The binder covers a mixed surface of a GyrI-like small molecule binding domain-containing protein from Candidatus Roizmanbacteria, where aromatic and aliphatic side chains lie among charged ones on helices, strands and loops. It is a 77-residue minibinder that meets this target mainly through helix 3, with further contacts mostly from helix 1 and the N-terminal loop. All structures and effects here are computed predictions, and no binding has been measured.

Target sequence: MKNKISKLDEKNITFLEEIKTVYVKSGSGINGAKKAFDELEIKLKSIKGRKMYGIYWQGDYYACSKIKPIDNLQRLELDTYIIPAGKYAKLIMCDWFDKLHLIASAFDQIKKENAYDRSRPEIEYYERFNKLILYLPII

Starting binder sequence: MSSYDGLSLEELLENLRYIDRRIKRMDDYYRELLENLIEEVKEHIDNGGSAEEFYEEYEEDLMEVVNKYMIYYRRRR

Structure prediction before any mutation:
């Protein structure tokens, strides 16, 4: 295995298409993230093959899963949220399994280097097995 | 077909073992899933198989394990 000691994580600017999700919202901000994801998992019945996102927006945390073509939205009984299309600064965190505690400081660093667009949310995208992508909306 | 992240099978095995050591209280379903994935990676390595073929076959199972890991640990910050 590659060493757990992180080399330089990759940063770049990208454009996202909108992403349609179902979600559970926590009113407890980042502290409620696990509760939100726990409830989302229960309602989804299965997290197999799911693309999962964490959204921090206006003091609330949204546990989101990308809508799959086969999903029956009426049966899921979950609210929907569309992650906005647009320009984002991106930070890829490889080997993220022991770095979840660094997410907030990583967003702070992205904000120092970019013009944060406060009309859109901060996004945690658990994109693949070893890749967590942080997206900060930018002007 | 999506392009995969470039982890070798050996690196994938190390990551799965890392998760296995960290998730002590998963229910039996996820423990069995993880154990099966570890054995499948080891077998794939022994047979000289490619990482790309492994990811194509097991992508959804790998995502299920990592999603469970994230859900388990997202609270501990």
């Amino acid at each position: 295995m590659k060493n757990k000691i992180s080399k330089l994580d990759e940063k770049n600017i990208t454009f996202l298409e909108e992403i349609k999700t179902v979600y559970v919202k926590s009113g407890s901000g980042i502290n409620g993230a696990k509760k939100a994801f726990d409830e989302l998992e229960i309602k989804l019945k299965s997290i197999k093959g799911r693309k999962m996102y964490g959204i921090y927006w206006q003091g609330d945390y949204y546990a989101c899963s990308k809508i799959k073509p086969i999903d029956n939205l009426q049966r899921l009984e979950l609210d929907t949220y569309i992650i906005p299309a647009g320009k984002y600064a991106k930070l890829i965190m490889c080997d993220w399994f022991d770095k979840l505690h660094l997410i907030a400081s990583a967003f702070d660093q992205i904000k120092k280097e970019n013009a944060y667009d406060r009309s859109r949310p901060e996004i945690e995208y658990y994109e693949r097995f070893n890749k967590l992508i942080l997206y900060l909306p930018i002007i | 077909m999506s392009s995969y992240d470039g982890l070798s099978l050996e690196e994938l095995l190390e990551n799965l073992r890392y998760i296995d050591r960290r998730i002590k209280r998963m229910d039996d379903y996820y423990r069995e899933l993880l154990e099966n994935l570890i054995e499948e990676v080891k077998e794939h390595i022994d047979n000289g198989g490619s990482a790309e073929e492994f990811y194509e076959e097991y992508e959804e199972d790998l995502m299920e394990v990592v999603n469970k890991y994230m859900i388990y640990y997202r609270r501990r910050r």

Every edit is to the binder, and each design is built on and compared with the current lead, initially the starting binder.

What do Asn15→Asp, Glu60→Asp and Arg74→Phe do?

Result: Predicted affinity increases, and this becomes the current lead. Position 74 trades hydrogen bonds and a salt bridge for broader packing on target Lys34, Phe37, Leu100 and Tyr126, a largely nonpolar patch that plausibly suits a ring. Binder Asp60 gains a backbone hydrogen bond to target Gly49, while Asp15 leaves target Phe97. The binder also shifts, and no edit can be credited alone.

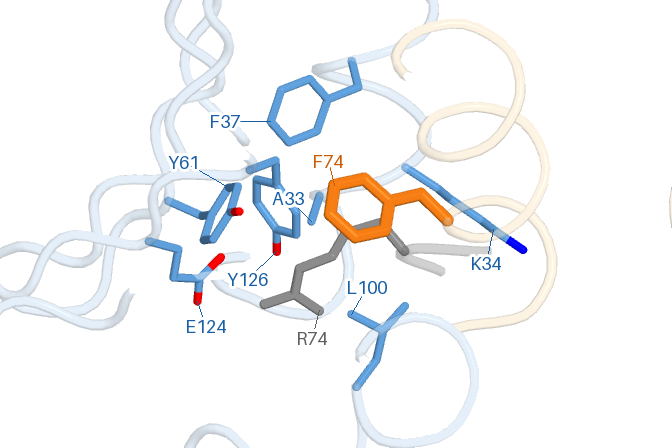
Arg74→Phe, with the old side chain gray, the new one orange and target residues, including Phe37, Leu100 and Tyr126, blue. These views use one predicted model apiece and draw its polar contacts as dashes; the text follows the consensus of the predictions, so the two can differ.

How does the binder respond to Ser3→Ala, Asn67→Leu and Met70→Tyr?

Result: Predicted affinity decreases sharply. Leucine cannot reproduce Asn67's hydrogen bonds to the target backbone at Ile47 and Arg50. Tyr70 loses methionine's packing on target Phe37, Met52 and Tyr126, and Ala3 only grazes target Arg128 as the binder moves.

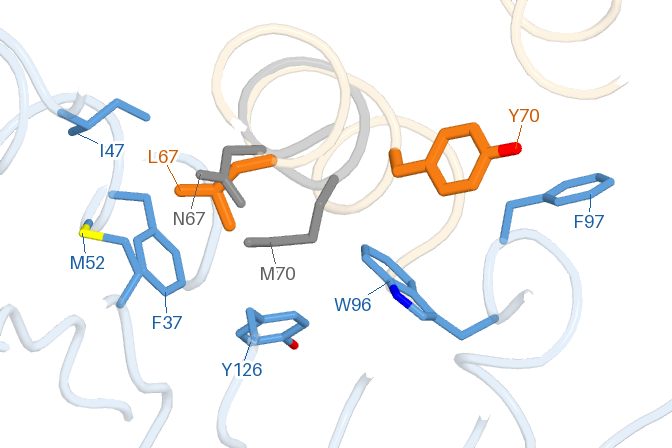
Met70→Tyr and Asn67→Leu near target Phe37, Ile47 and Trp96, with the old binder overlaid on the new pose.

What follows from Asp5→Glu, Tyr69→Arg, Arg75→Pro and Arg77→Tyr?

Result: This design is expected to be a much weaker binder. It has no reliable placement, so explanations rest on the old contacts. Arg69 puts a charge where tyrosine met target Phe97 and Phe129, and proline may disrupt the end of helix 3.

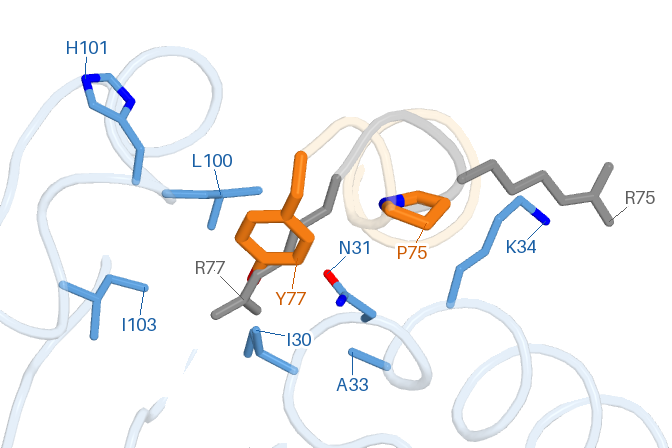
Arg77→Tyr and Arg75→Pro beside target Ile30, Lys34 and Leu100.

How does helix 3 take Asp61→Pro, Glu64→Gln and Val66→Glu?

Result: The edits are predicted to impair binding severely, leaving the complex uncertain. Proline removes the acid that paired with target Lys48 and may bend the helix. Glu66 brings charge to a spot where valine lay against target Arg128 and Phe129, perhaps a poor match for the ring.

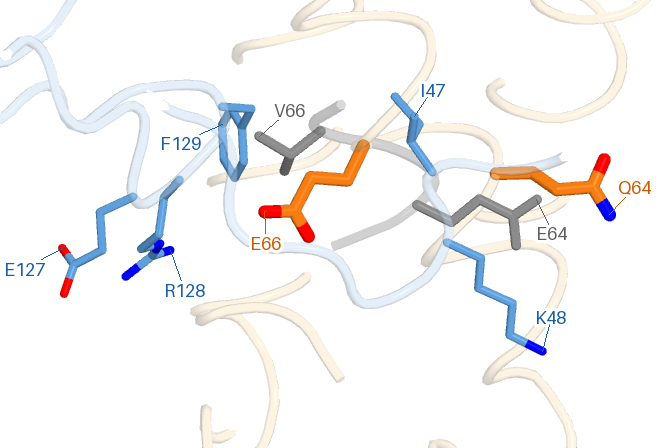
Val66→Glu and Glu64→Gln with target Ile47, Lys48, Arg128 and Phe129.

What is the effect of Asp60→Ser, Phe74→Arg and Arg77→His?

Result: The combination is predicted to be neutral, and the current lead stays. Ser60 keeps the hydrogen bond to target Gly49, which uses only backbone atoms. Arg74 packs less widely than phenylalanine but takes over Arg77's salt bridge to target Glu124. That bridge, and new contacts from binder Tyr73 and Arg75, may offset the loss.

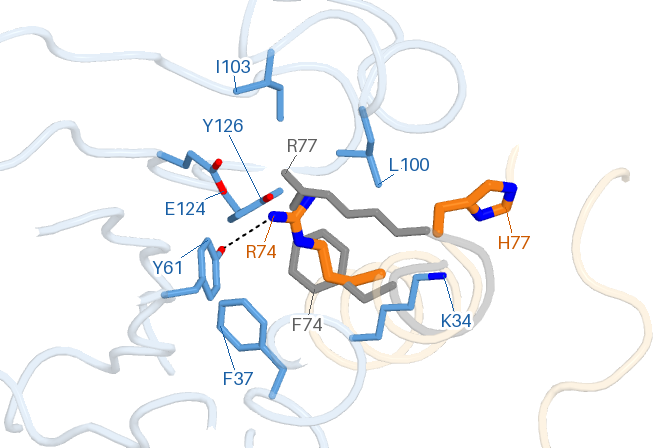
Phe74→Arg and Arg77→His near target Phe37, Leu100 and Glu124.

What happens with Asp5→Glu, Met70→Tyr and Phe74→His?

Result: Predicted affinity decreases. Tyr70 forms hydrogen bonds with target Tyr61 and Tyr126 but leaves target Met52, and His74 retains only target Lys34. Binder Arg77 also loses its contacts. The added polar bonds apparently do not repay these losses.

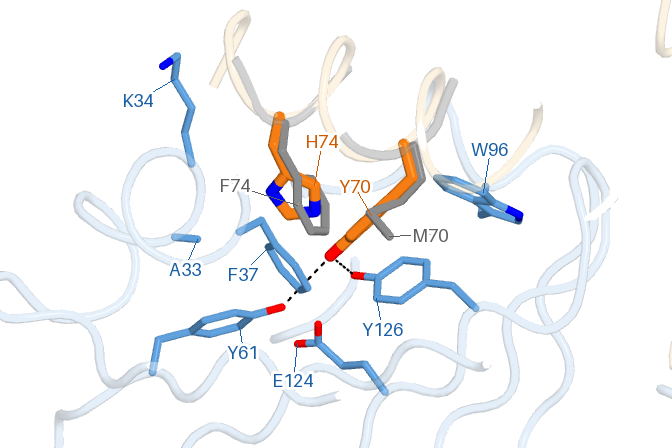
Met70→Tyr and Phe74→His among target Phe37, Tyr61, Trp96 and Tyr126.

How do Gly6→Asp, Asp60→Glu, Val66→Tyr and Arg77→Gln fare?

Result: They are predicted to improve binding, and all enter the current lead. Asp6 gives the N-terminal loop a salt bridge to target Arg128. Tyr66 keeps valine's partners, target Arg128 and Phe129, perhaps offering them a broader face, and Glu60 preserves its position's contacts. Gln77 lets go of target Ile30 and Glu124, while binder Tyr73 gains a hydrogen bond to the target's Phe97 backbone and binder Arg75 pairs with target Glu41.

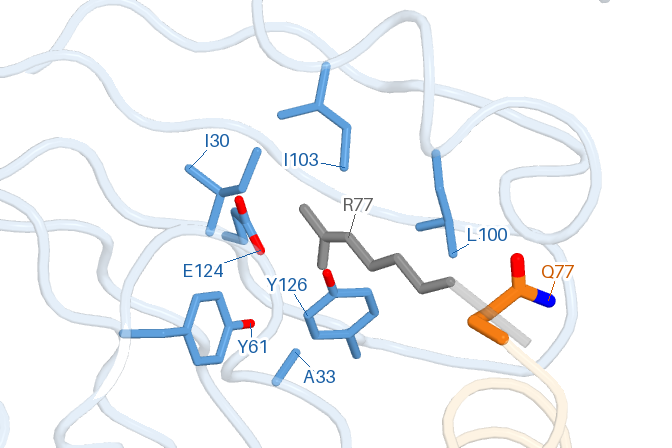
Arg77→Gln with target Ile30, Leu100 and Glu124.

What comes of Asp15→Leu, Glu60→Trp and Tyr69→Trp?

Result: A much weaker binder is expected, with no dependable bound arrangement. Tryptophan may be too bulky where Glu60 approached target Lys48 and Gly49, or where Tyr69 fitted against target Phe97 and Phe129. Leu15 also alters a neighbor of that last ring.

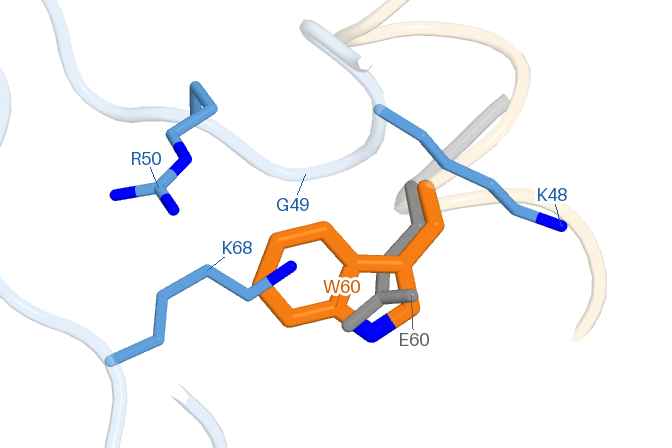
Glu60→Trp near target Lys48, Gly49 and Arg50, with the variant overlaid on the earlier pose.

What if the edits are Tyr4→Val, Met63→Asn and Lys68→Met?

Result: They are predicted to be strongly deleterious, and the binder cannot be placed with confidence. Met68 lacks the charge that paired lysine with target Glu41. The shorter Asn63 and Val4 may also give up packing, on the target's Gly49 to Lys51 stretch and Arg128 respectively.

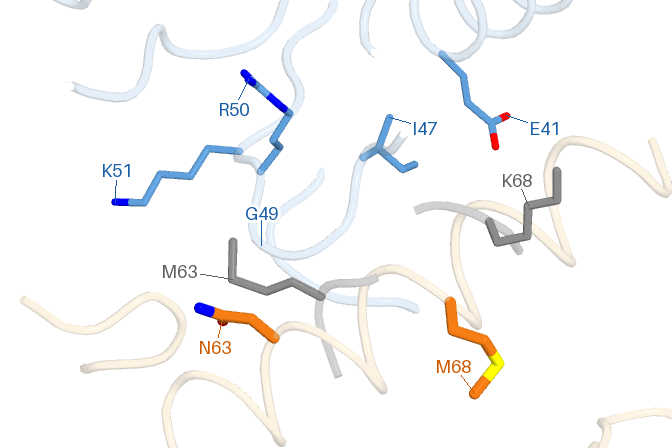
Met63→Asn and Lys68→Met beside target Glu41, Ile47 and Gly49.

Do Asp6→Glu, Asp61→His and Lys68→Arg alter the prediction?

Result: Predicted affinity decreases greatly. Glu6 and His61 lose the salt bridges to target Arg128 and Lys48, respectively. Arg68 still pairs with target Glu41 but no longer rests on target Ile47. Keeping a charge, as at positions 6 and 68, does not guarantee the same contacts, probably because reach and shape also count.

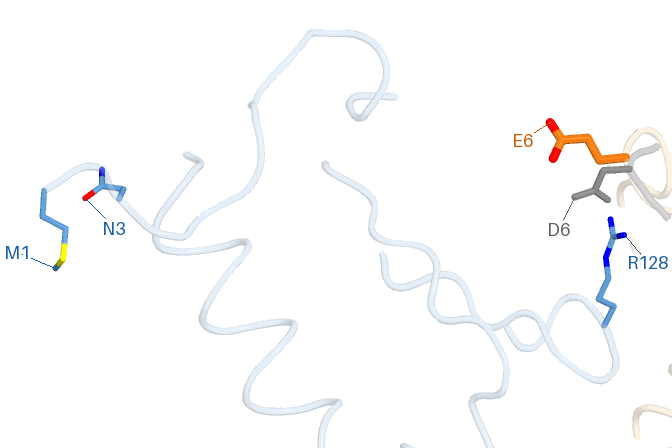
Asp6→Glu with target Met1, Asn3 and Arg128.

How does a design with Asp15→Asn, Arg17→Glu, Tyr66→Leu and Phe74→Leu compare?

Result: It is expected to be a far weaker binder. Leu74 touches only target Phe37, whereas phenylalanine also reached target Ala33, Lys34, Leu100 and Tyr126, suggesting that hydrophobicity alone is insufficient. Leu66 keeps its partners and adds target Trp96, but the binder shifts, Asn15 makes only glancing contact and Ser3 loses its hold. Position 17 has no steady partner either way.

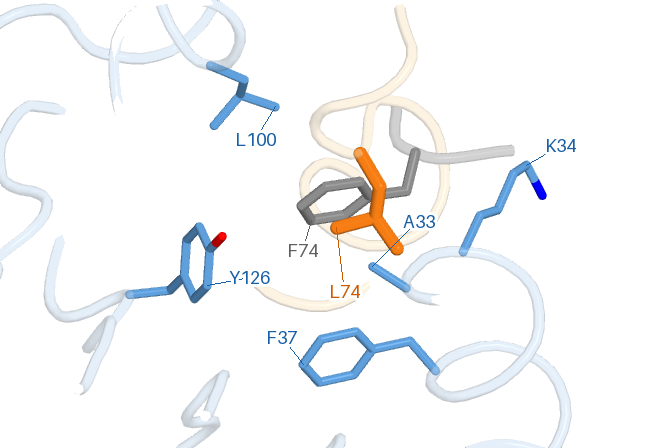
Phe74→Leu among target Lys34, Phe37, Leu100 and Tyr126.

Where do Tyr4→Glu, Tyr66→Ile, Tyr69→Gln and Phe74→Glu take the design?

Result: Predicted affinity decreases steeply, and no trustworthy complex emerges. Four interface rings disappear together, probably costing packing on target Arg128, Phe129, Phe97 and Phe37. Glu74 would also put an acid against a mostly nonpolar patch.

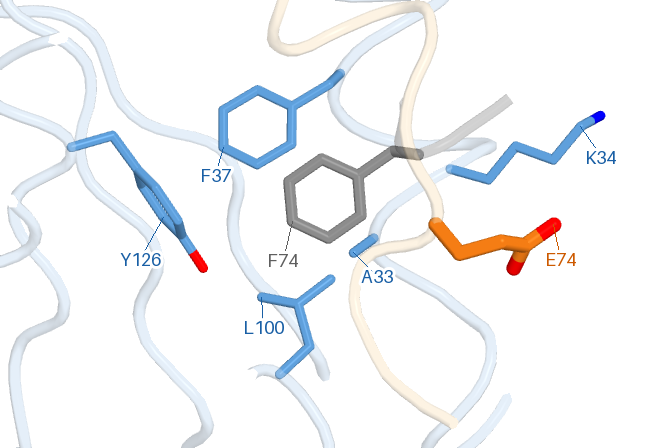
Phe74→Glu near target Phe37, Leu100 and Tyr126, with the variant overlaid on the earlier pose.

What do Ser3→Tyr, Asp6→Ile and Ile19→Asp change?

Result: They are predicted to impair binding. The N-terminal loop loses both Ser3's backbone hydrogen bond and Asp6's salt bridge to target Arg128. In helix 1, positions 15, 18 and 19 all come away from target Phe129. New salt bridges elsewhere seem not to compensate, and binder Asp5 now sits near the like-charged target Glu127.

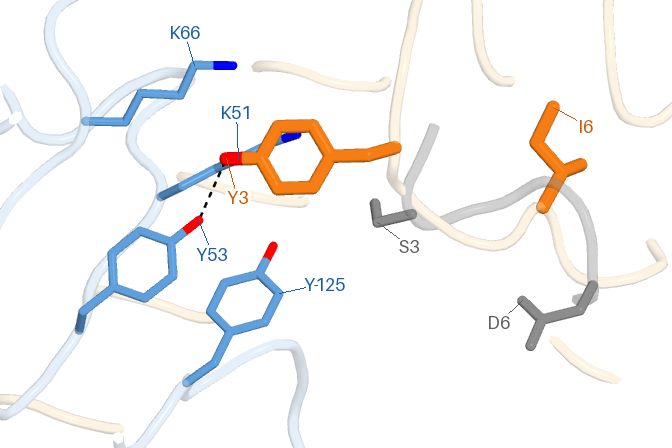
Ser3→Tyr and Asp6→Ile near target Lys51 and Tyr53, with the old binder overlaid on the new pose.

What is predicted for Asp15→Tyr, Tyr18→Arg and Ile71→Met?

Result: The set is predicted to be highly deleterious. Arg18 exchanges packing on target Phe97 and Phe129 for a salt bridge to target Asp95, and binder Tyr69 also leaves target Phe129. Yet Tyr15 gains contacts, and Met71 adds target Phe37 and Ile47, so the contacts do not readily explain so large a drop.

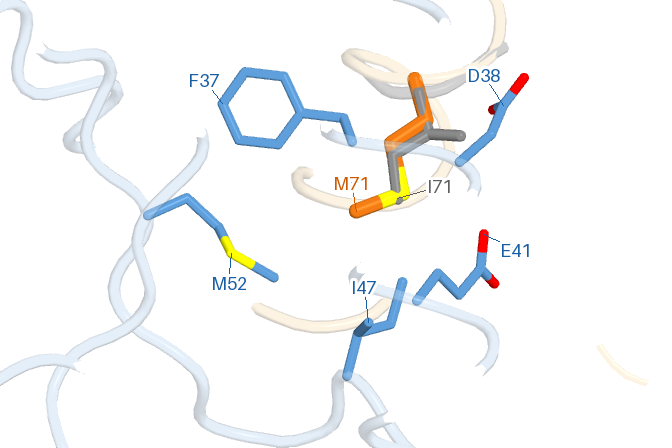
Ile71→Met beside target Phe37, Glu41 and Ile47.

How do Glu60→Tyr, Glu64→Trp, Tyr69→Leu and Met70→Ala play out?

Result: The design is expected to be a much weaker binder, and its position is unresolved. Alanine is probably too short to fill methionine's place among target Phe37, Met52, Trp96 and Tyr126. Position 69 loses its ring, while the new rings at 60 and 64 may crowd the target loop around Lys48.

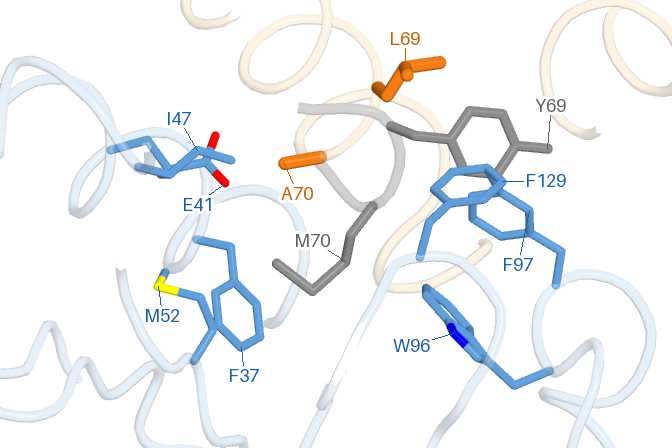
Met70→Ala and Tyr69→Leu with target Phe37, Met52, Trp96 and Phe97.

What about Asp61→Glu, Tyr73→Met and Phe74→Arg?

Result: Predicted affinity decreases. Glu61 maintains the salt bridge to target Lys48, but Met73 loses tyrosine's hydrogen bond to the target backbone and its contact with target Leu100. Arg74 hydrogen-bonds to target Tyr126 while giving up target Ala33 and Lys34. Unlike in the earlier neutral design, it forms no bridge to target Glu124, which may contribute to the difference.

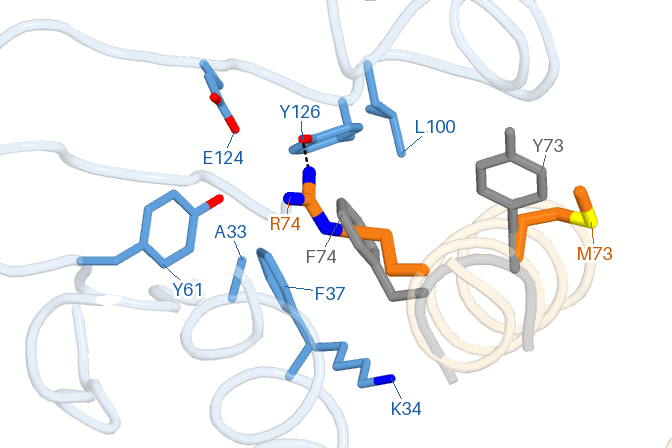
Phe74→Arg and Tyr73→Met near target Phe37, Leu100 and Tyr126.

What happens with Tyr4→Phe, Tyr69→Phe and Tyr73→Met?

Result: These edits are predicted to be beneficial and join the current lead. Phe4 stays against target Arg128, and Phe69 reaches target Trp96 as well as Phe97 and Phe129, perhaps fitting that aromatic cluster better without a hydroxyl. Met73 again sacrifices the backbone hydrogen bond but remains on target Phe97. Binder Arg22 gains a salt bridge to target Asp98, so the benefit may have several sources.

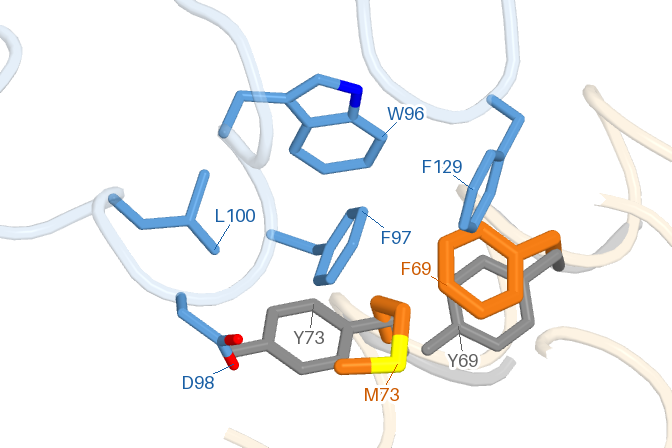
Tyr69→Phe and Tyr73→Met among target Trp96, Phe97 and Phe129.

How does the binder respond to Tyr18→Phe, Phe69→Pro and Ile71→Leu?

Result: Predicted affinity decreases sharply, with no reliable placement. Proline is the likeliest cause, since it removes the ring facing target Trp96, Phe97 and Phe129 and interrupts backbone hydrogen bonding in helix 3. The two milder edits cannot be judged separately.

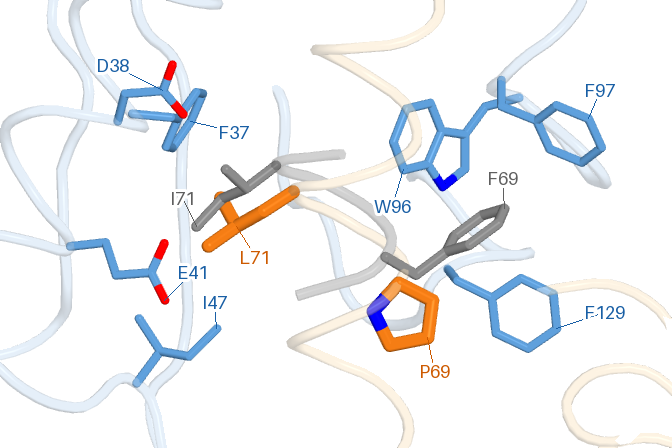
Ile71→Leu and Phe69→Pro with target Glu41, Trp96, Phe97 and Phe129.

What follows from Arg22→Gly, Asp61→Asn, Met63→Ala and Glu64→Met?

Result: They are predicted to impair binding greatly, and the bound geometry is uncertain. The charges that paired with target Asp98 and Lys48 are gone, and Ala63 probably falls short of target Gly49 and Arg50. Met64 removes another acid near target Lys48.

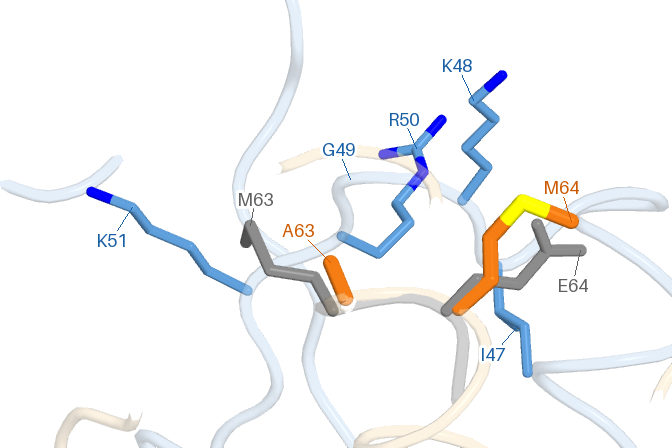
Met63→Ala and Glu64→Met beside target Ile47, Lys48 and Arg50, with the variant overlaid on the earlier pose.

The best design overall carries Tyr4→Phe, Gly6→Asp, Asn15→Asp, Val66→Tyr, Tyr69→Phe, Tyr73→Met, Arg74→Phe and Arg77→Gln, with position 60 back at glutamate. Its interface is modelled with confidence, and it is expected to be a far stronger binder than the start.

Final binder sequence: MSSFDDLSLEELLEDLRYIDRRIKRMDDYYRELLENLIEEVKEHIDNGGSAEEFYEEYEEDLMEVYNKFMIYMFRRQ

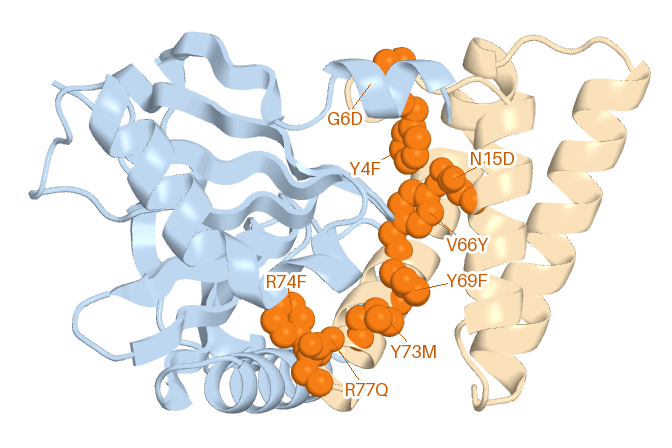
The whole final complex, with the target pale blue, the binder pale orange and side chains that differ from the start as orange spheres.

Because the edits come in groups, what this target wants at each position is an inference. The predictions favor an unbroken helix 3 with a nonpolar center: Phe69 against target Trp96, Phe97 and Phe129, flexible Met70 reaching target Phe37 and Met52, and Phe74 spanning the patch around target Leu100 and Tyr126. Arginine at 74 appears tolerable in a design where it pairs with target Glu124. Binder Tyr18, Ile19 and Tyr66 add aromatic and aliphatic cover for target Phe129.

Around that center, the predictions favor matched polar partners: binder Asp6 with target Arg128, an acid at 61 with target Lys48, binder Lys68 with target Glu41, and binder Arg22 with target Asp98. They also favor keeping binder Ser3 and Asn67 for their hydrogen bonds, and Met63 along the target loop at Gly49. They disfavor designs that put proline in helix 3, remove those salt bridges, place large rings at 60, replace Met70 with alanine or tyrosine, or exchange the rings at 69 and 74 for smaller or acidic side chains.